Interviewer: The target is proteic killer suppression protein: MLVIFERDYLKELYDNGQASDKKHRFQPQIVRKYTRVIDLMNEVQNVQTLTQYGSLHYEKLHGDKAGLSSVRVNDQYRIEFREILKGEQTIAEVVSITELSNHYK

The starting nanobody, numbered sequentially along its chain, is: QVQLVESGGGLVQPGRSLRLSCAASGYTFRIFLMAWYRQAPGKQRELVASIATGFAPIYADSVKGRFTISRDNGKNTVYLQMNSLKPEDTAVYYCNVRGGGYWGQGTQVTVSS

A model of the two together, with the target as the first chain:
């Protein structure tokens, strides 16, 4: 499925293994897990297939993050993203990554 | 040119087993995820099983406990071991890589008395 990065650091983490921005320095283990989840997103056909991976703990977010979805990287971090529907689709085949977020805020 | 070749289909009685294989060749990229899909007449193509590096395999609910997907180390060959076959498993089985980017021509599996 198509993966879009909404912020430069998200693409840099995936392409280069680190971001140039000092605010987005993550431990190498987190970056490796992030990259592997992005690889999976690129290779599944749609979000419905993505949700079948139980270790990802897919969920739709609520409250001030309503309209976003998330999958888990580890106990501390998750990937937040938009599901983009085209035409009359009910299942997204495009996702837009918004943040690599710390669960503990 | 990427080519996927499925084999191992056939006609078998209910309760029997088949082993499907799919060999990928002609690629210039590392294959991360390989999957089996199936399509019965008049139905939509459905995911049967998927295997991806670093993730546990996933299965359709209808085949859990009966089917096992596996992949050779260092090769781009994926297998589907199909045990306790039922008439409802009758379909054309397709190998897939790269999220639907490349498909095999399919192998017919028919489960009938």
């Amino acid at each position: 499925m198509l993966v879009i990065f909404e912020r430069d650091y998200l693409k840099e983490l995936y392409d280069n293994g680190q971001a140039s921005d000092k605010k987005h320095r993550f431990q190498p283990q987190i970056v490796r897990k992030y990259t592997r989840v992005i690889d999976l997103m690129n290779e599944v056909q749609n979000v419905q297939t993505l949700t079948q991976y139980g270790s990802l703990h897919y969920e739709k977010l609520h409250g001030d993050k309503a309209g976003l979805s998330s999958v888990r990287v580890n106990d501390q971090y998750r990937i937040e993203f938009r599901e983009i529907l085209k035409g009359e689709q009910t299942i997204a085949e495009v996702v837009s990554i918004t943040e690599l977020s710390n669960h503990y805020k | 040119q990427v080519q996927l070749v499925e084999s191992g289909g056939g006609l078998v009685q209910p309760g029997r087993s088949l082993r499907l294989s799919c060999a990928a060749s002609g690629y210039t990229f590392r294959i991360f995820l390989m999957a089996w899909y199936r399509q019965a007449p008049g139905k939509q193509r459905e995911l049967v099983a998927s295997i991806a590096t670093g993730f546990a395999p996933i299965y359709a609910d209808s085949v859990k406990g009966r089917f096992t997907i596996s992949r050779d180390n260092g090769k781009n060959t994926v297998y589907l071991q199909m045990n306790s076959l039922k008439p409802e498993d009758t379909a054309v089985y397709y190998c897939n890589v790269r999220g639907g980017g490349y498909w095999g021509q399919g192998t017919q599996v028919t489960v009938s008395s």

Designer: All structures and binding effects here are computed estimates that experiments would have to confirm.

Interviewer: Is the G54Y design predicted to bind worse than the starting one?

Designer: No, far better. The binder's Gly54, in CDR2, only grazes the target's Arg36, whereas Tyr54 lies against Arg36 and Asp39, plausibly giving that helix a broad ring to rest on. The pose shifts: binder Phe32 loses its packing, while Leu33 gains target Val44, Thr49 and a backbone hydrogen bond with Glu43. This design becomes the template for further edits.

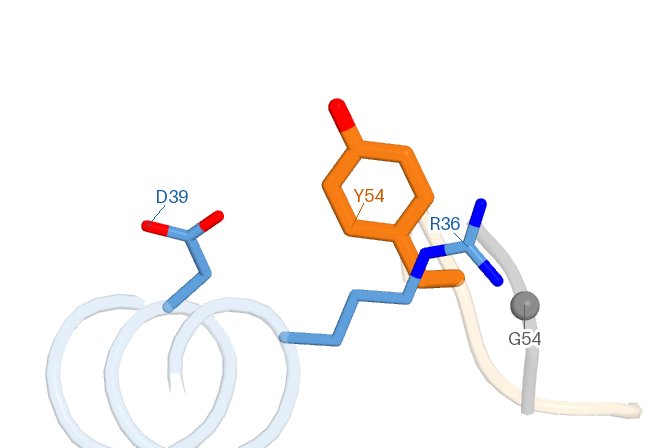
G54Y is shown with the old residue in gray, the new in orange, and target Arg36 and Asp39 in blue. Throughout, dashed lines are the polar contacts of just the one model drawn; the description keeps to bonds found in a majority of the models.

Interviewer: Sort F32W with R98D: stronger binder, weaker binder or no change?

Designer: A far weaker binder, by prediction. In the template, Phe32 in CDR1 brushes target Glu43, and Arg98 in CDR3 hydrogen-bonds along target Asn42 to Gln45. No reliable pose emerges for the new design. Aspartate near Glu43 may be repelled, but either edit could be responsible.

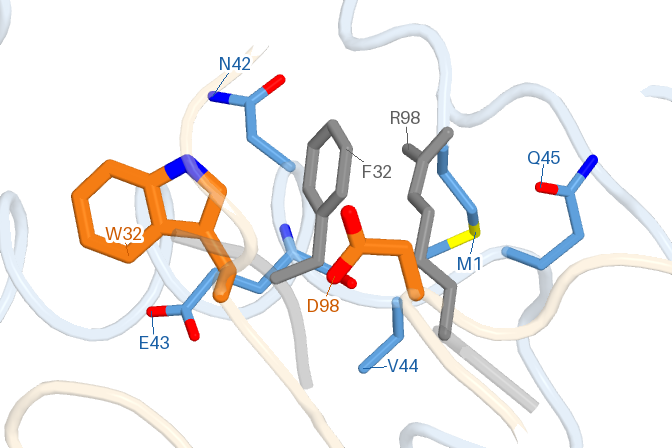
R98D and F32W are laid onto the earlier pose, near target Asn42 to Gln45.

Interviewer: Does R98N alone bind less well than the template?

Designer: Yes, it's expected to. Asn98 hardly reaches the stretch that arginine bonded to, and binder Leu33 and Tyr37 lose contacts too. Arginine's length and charge probably both help.

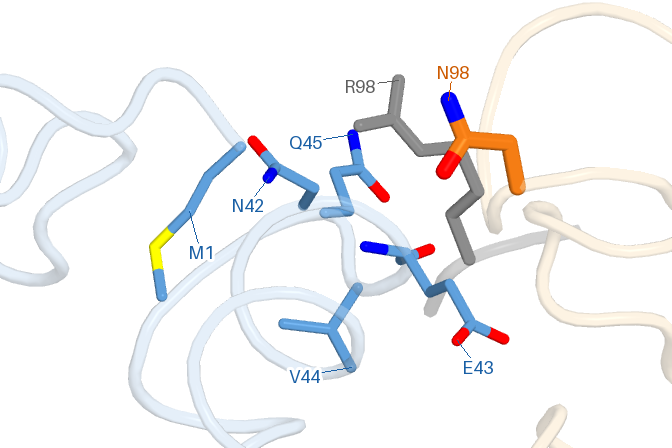
R98N is shown beside target Asn42 to Gln45.

Interviewer: Is F32R with G100K worse at binding?

Designer: Yes, far worse in the prediction. Binder Phe32 and Gly100, in CDR3, only skim target Glu43 and Gln45 respectively. With two added positive charges the pose is uncertain, so contacts can't explain the loss.

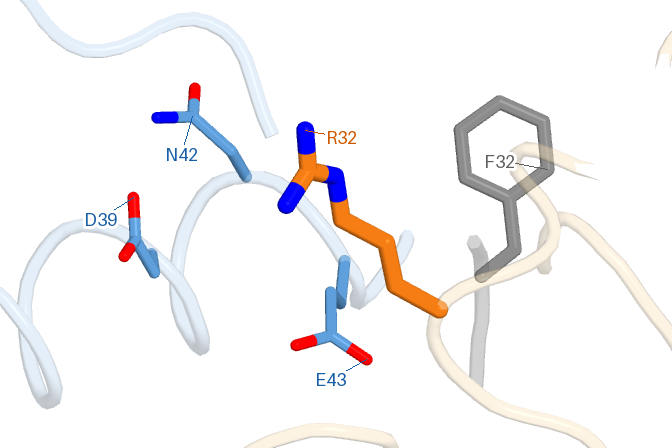
F32R is laid onto the earlier pose, near target Asp39, Asn42 and Glu43.

Interviewer: Where does F32L with L33M fall: stronger, weaker or unchanged?

Designer: Weaker, as modelled. In CDR1, Leu32 picks up packing on target Asp39 and Glu43, but Met33 lacks Leu33's backbone bond to Glu43 and its contacts with Thr49 and Tyr53. The pose shifts and hydrogen bonds are traded elsewhere, so neither edit can be singled out.

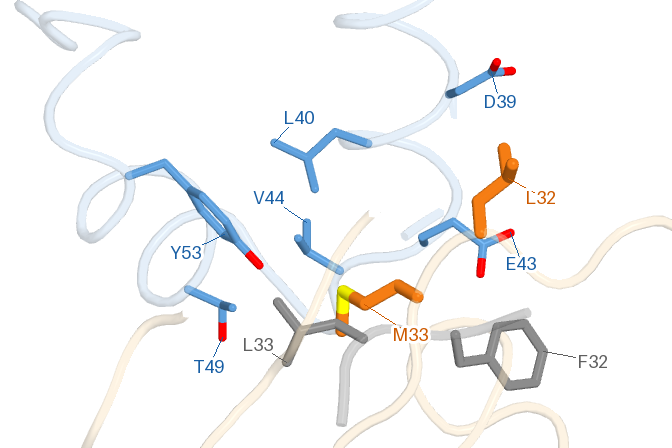
L33M and F32L are shown with target Asp39, Glu43, Val44, Thr49 and Tyr53.

Interviewer: Does A52H with I58E bind less well?

Designer: Yes, predicted binding drops sharply, with no dependable pose. In the template's CDR2, Ala52 sits close to target Leu40, Glu43 and Tyr53, and Ile58 rests on Gln52 and Tyr53. Histidine may crowd that space, and glutamate may spoil a nonpolar contact.

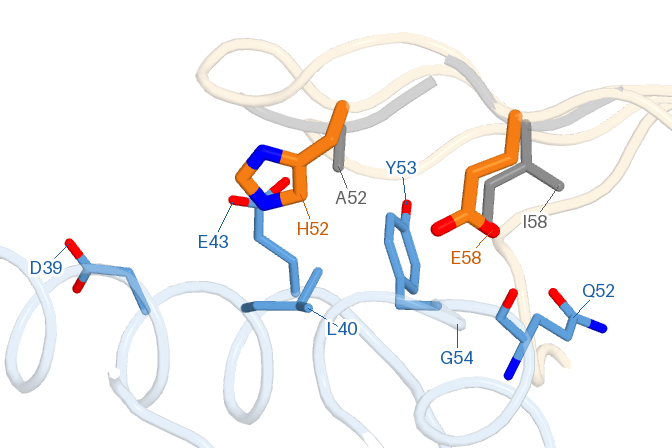
I58E and A52H are laid onto the earlier pose, near target Leu40, Glu43, Gln52 and Tyr53.

Interviewer: Is F32L with Y54G worse than the template?

Designer: Yes, it's computed to be far worse, and it can't be placed with confidence. Glycine removes the ring that lay against target Arg36 and Asp39, a likely cause, though Leu32 may contribute.

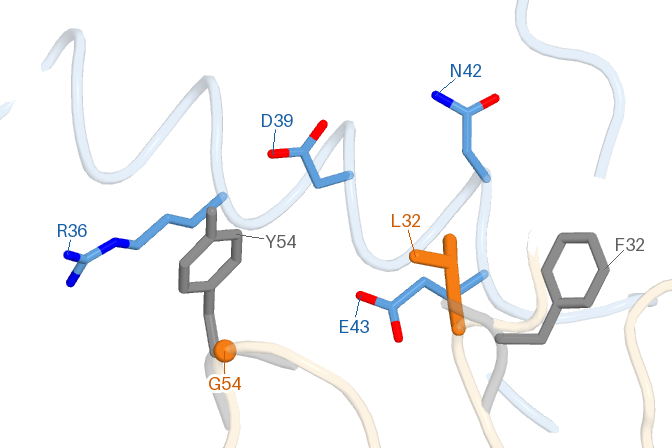
F32L and Y54G are laid onto the earlier pose, near target Arg36, Asp39 and Glu43.

Interviewer: How would you sort L33I with Y54S: stronger, weaker or no change?

Designer: Much weaker, by prediction, again without a trustworthy pose. Serine lacks tyrosine's ring, and isoleucine branches nearer the backbone, just where binder Leu33 hydrogen-bonds to target Glu43. Either could matter.

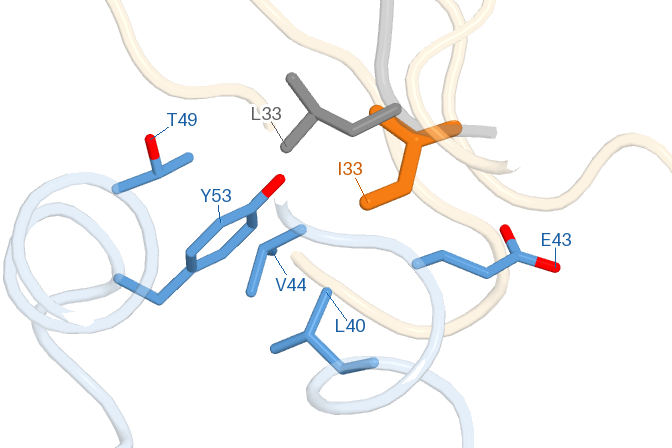
L33I is shown with target Leu40, Glu43, Val44, Thr49 and Tyr53.

Interviewer: Does Y59F with G99P bind less well?

Designer: No, it's predicted to bind better. In CDR3, Gly99's backbone bond to target Asn46 gives way to Pro99 resting on Glu43, and proline may also stiffen the loop. In CDR2, Phe59 brushes target Gln52, where Tyr59 had no lasting contact. The pose shifts, returning binder Phe32 to target Asp39, Leu40 and Glu43 while Leu33 loosens. The credit can't be divided, and both edits join the template.

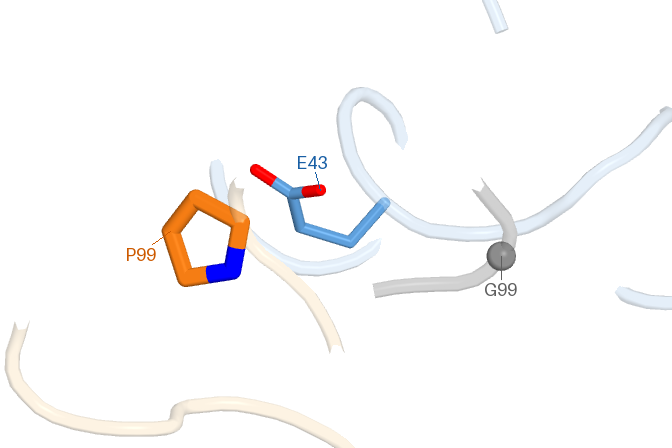
G99P is shown by target Glu43, with the old binder laid onto the new pose.

Interviewer: On this template, is F32L with Y54G worse at binding?

Designer: Yes, far worse as modelled. Leu32 keeps target Asp39 but loses Leu40 and Glu43, and Gly54 scarcely meets Arg36. Binder Pro99 also leaves Glu43. Losing both rings probably leaves too little covering the helix.

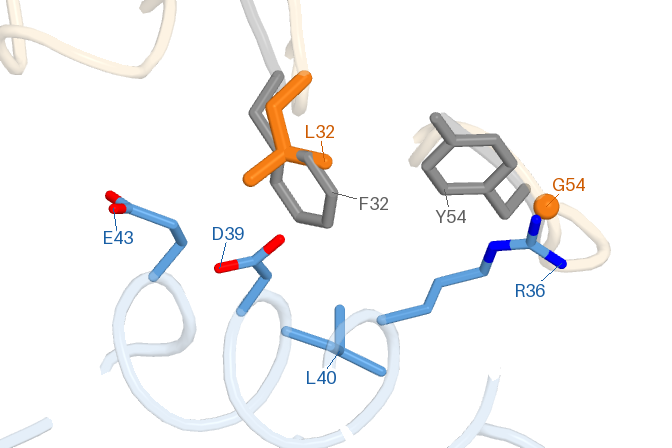
F32L and Y54G are shown with target Arg36, Asp39, Leu40 and Glu43.

Interviewer: Which bin for L33Y: stronger, weaker or unchanged?

Designer: Far weaker, in the computation. Leu33 touches the target only lightly here. Tyr33 presses on target Glu43, but binder Pro99 loses that same residue, suggesting that the larger ring displaces it.

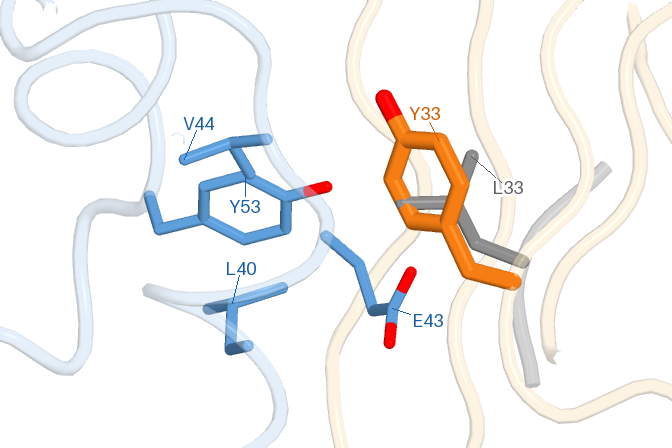
L33Y is shown with target Leu40, Glu43, Val44 and Tyr53.

Interviewer: Does F29R with G101S bind less well?

Designer: No, it's expected to bind better, and both edits enter the template. Neither binder position, 29 in CDR1 or 101 in CDR3, holds a steady contact with the target before or after, so the contacts don't explain the gain.

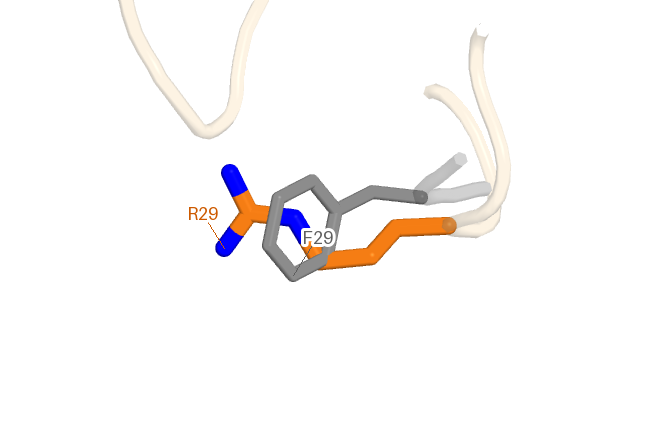
F29R is shown with no target residue close enough to draw.

Interviewer: Is L33Y worse than this updated template?

Designer: Yes, predicted binding is far worse. Leucine and tyrosine both lie against target Glu43, but binder Pro99 again loses its contact there. A new hydrogen bond from binder Ser50 to target Tyr53 apparently can't compensate.

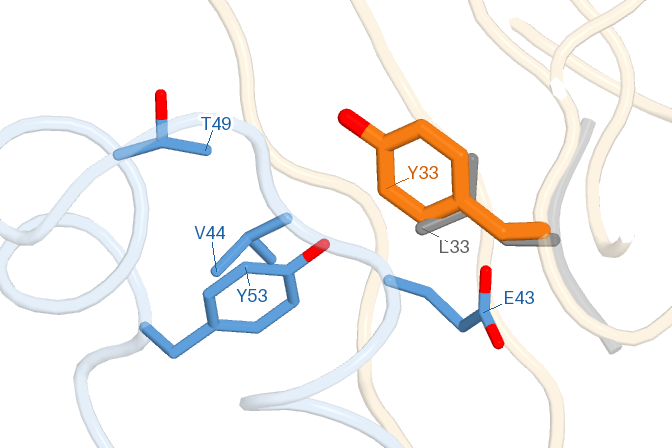
L33Y is shown with target Glu43, Val44, Thr49 and Tyr53.

Interviewer: Sort Y54R: stronger, weaker or no change?

Designer: A much weaker binder, as modelled. Arg54 still lies against target Arg36, but it brings two positive charges together, which probably repel.

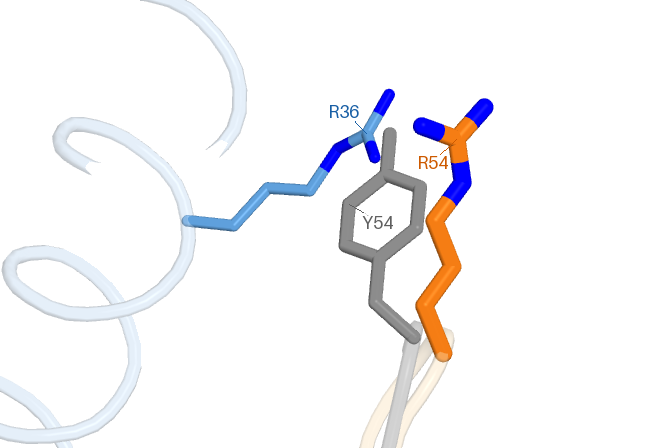
Y54R is shown beside target Arg36.

Interviewer: Does Y54N bind less well?

Designer: Yes, far less well by prediction. Asn54 is neutral and also meets target Arg36, so repulsion can't be the whole story at this position. Arginine's flat, charged end often pairs well with aromatic rings, which may be what tyrosine supplies.

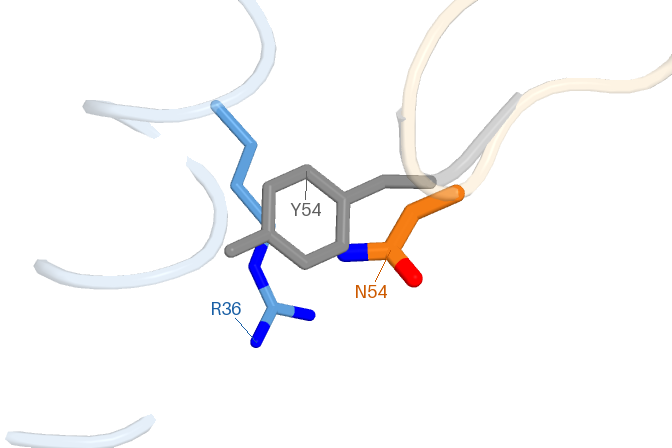
Y54N is shown beside target Arg36.

Interviewer: Is L33Y with S50A worse at binding?

Designer: Yes, it's computed to be worse, though less severely than L33Y alone. Tyr33 keeps target Glu43 while binder Pro99 loses it once more. In CDR2, Ala50 only grazes target Tyr53, as the template's serine does, so the milder loss is unexplained.

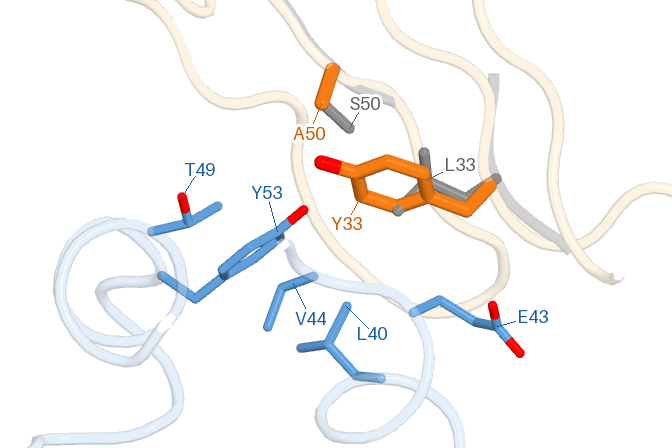
L33Y and S50A are shown with target Leu40, Glu43, Val44, Thr49 and Tyr53.

Interviewer: Which design comes out best overall?

Designer: The one carrying F29R, G54Y, Y59F, G99P and G101S. Its modelled interface is confident, and it's predicted to bind far better than the start. Its sequence is: QVQLVESGGGLVQPGRSLRLSCAASGYTRRIFLMAWYRQAPGKQRELVASIATYFAPIFADSVKGRFTISRDNGKNTVYLQMNSLKPEDTAVYYCNVRPGSYWGQGTQVTVSS

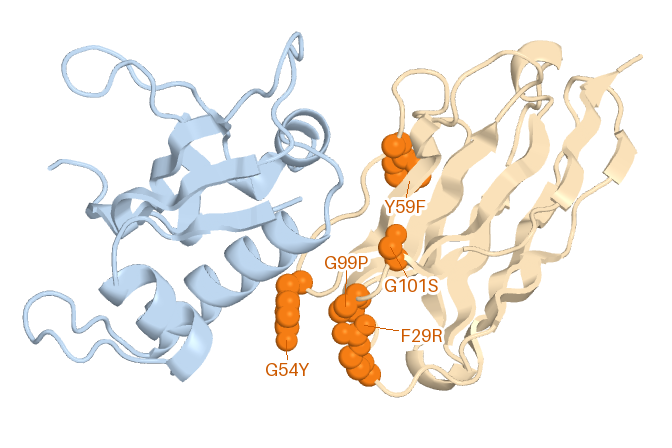
The final complex shows the target in pale blue and the binder in pale orange, with side chains that differ from the start as orange spheres.

Interviewer: What does this target want from a binder?

Designer: The predictions favor aromatic and nonpolar side chains over its helices. The clearest case is binder Tyr54 against target Arg36. Alongside it, Phe32 covers target Asp39, Leu40 and Glu43, Phe55 covers Arg36, Val37, Leu40 and Tyr53, and Ile58 meets Gln52 and Tyr53.

Around target Glu43, they favor the binder's long Arg98, which makes a salt bridge and bonds to the target backbone, together with compact Pro99 and Leu33. Framework Tyr37 adds a hydrogen bond to target Gln45, though it and Phe55 go untested by edits.

On the binder, they disfavor small or positive residues at 54, tyrosine at 33 and asparagine at 98. Every design replacing Phe32 or Ile58 also fares worse, but each carries a second edit, so that advice is less certain.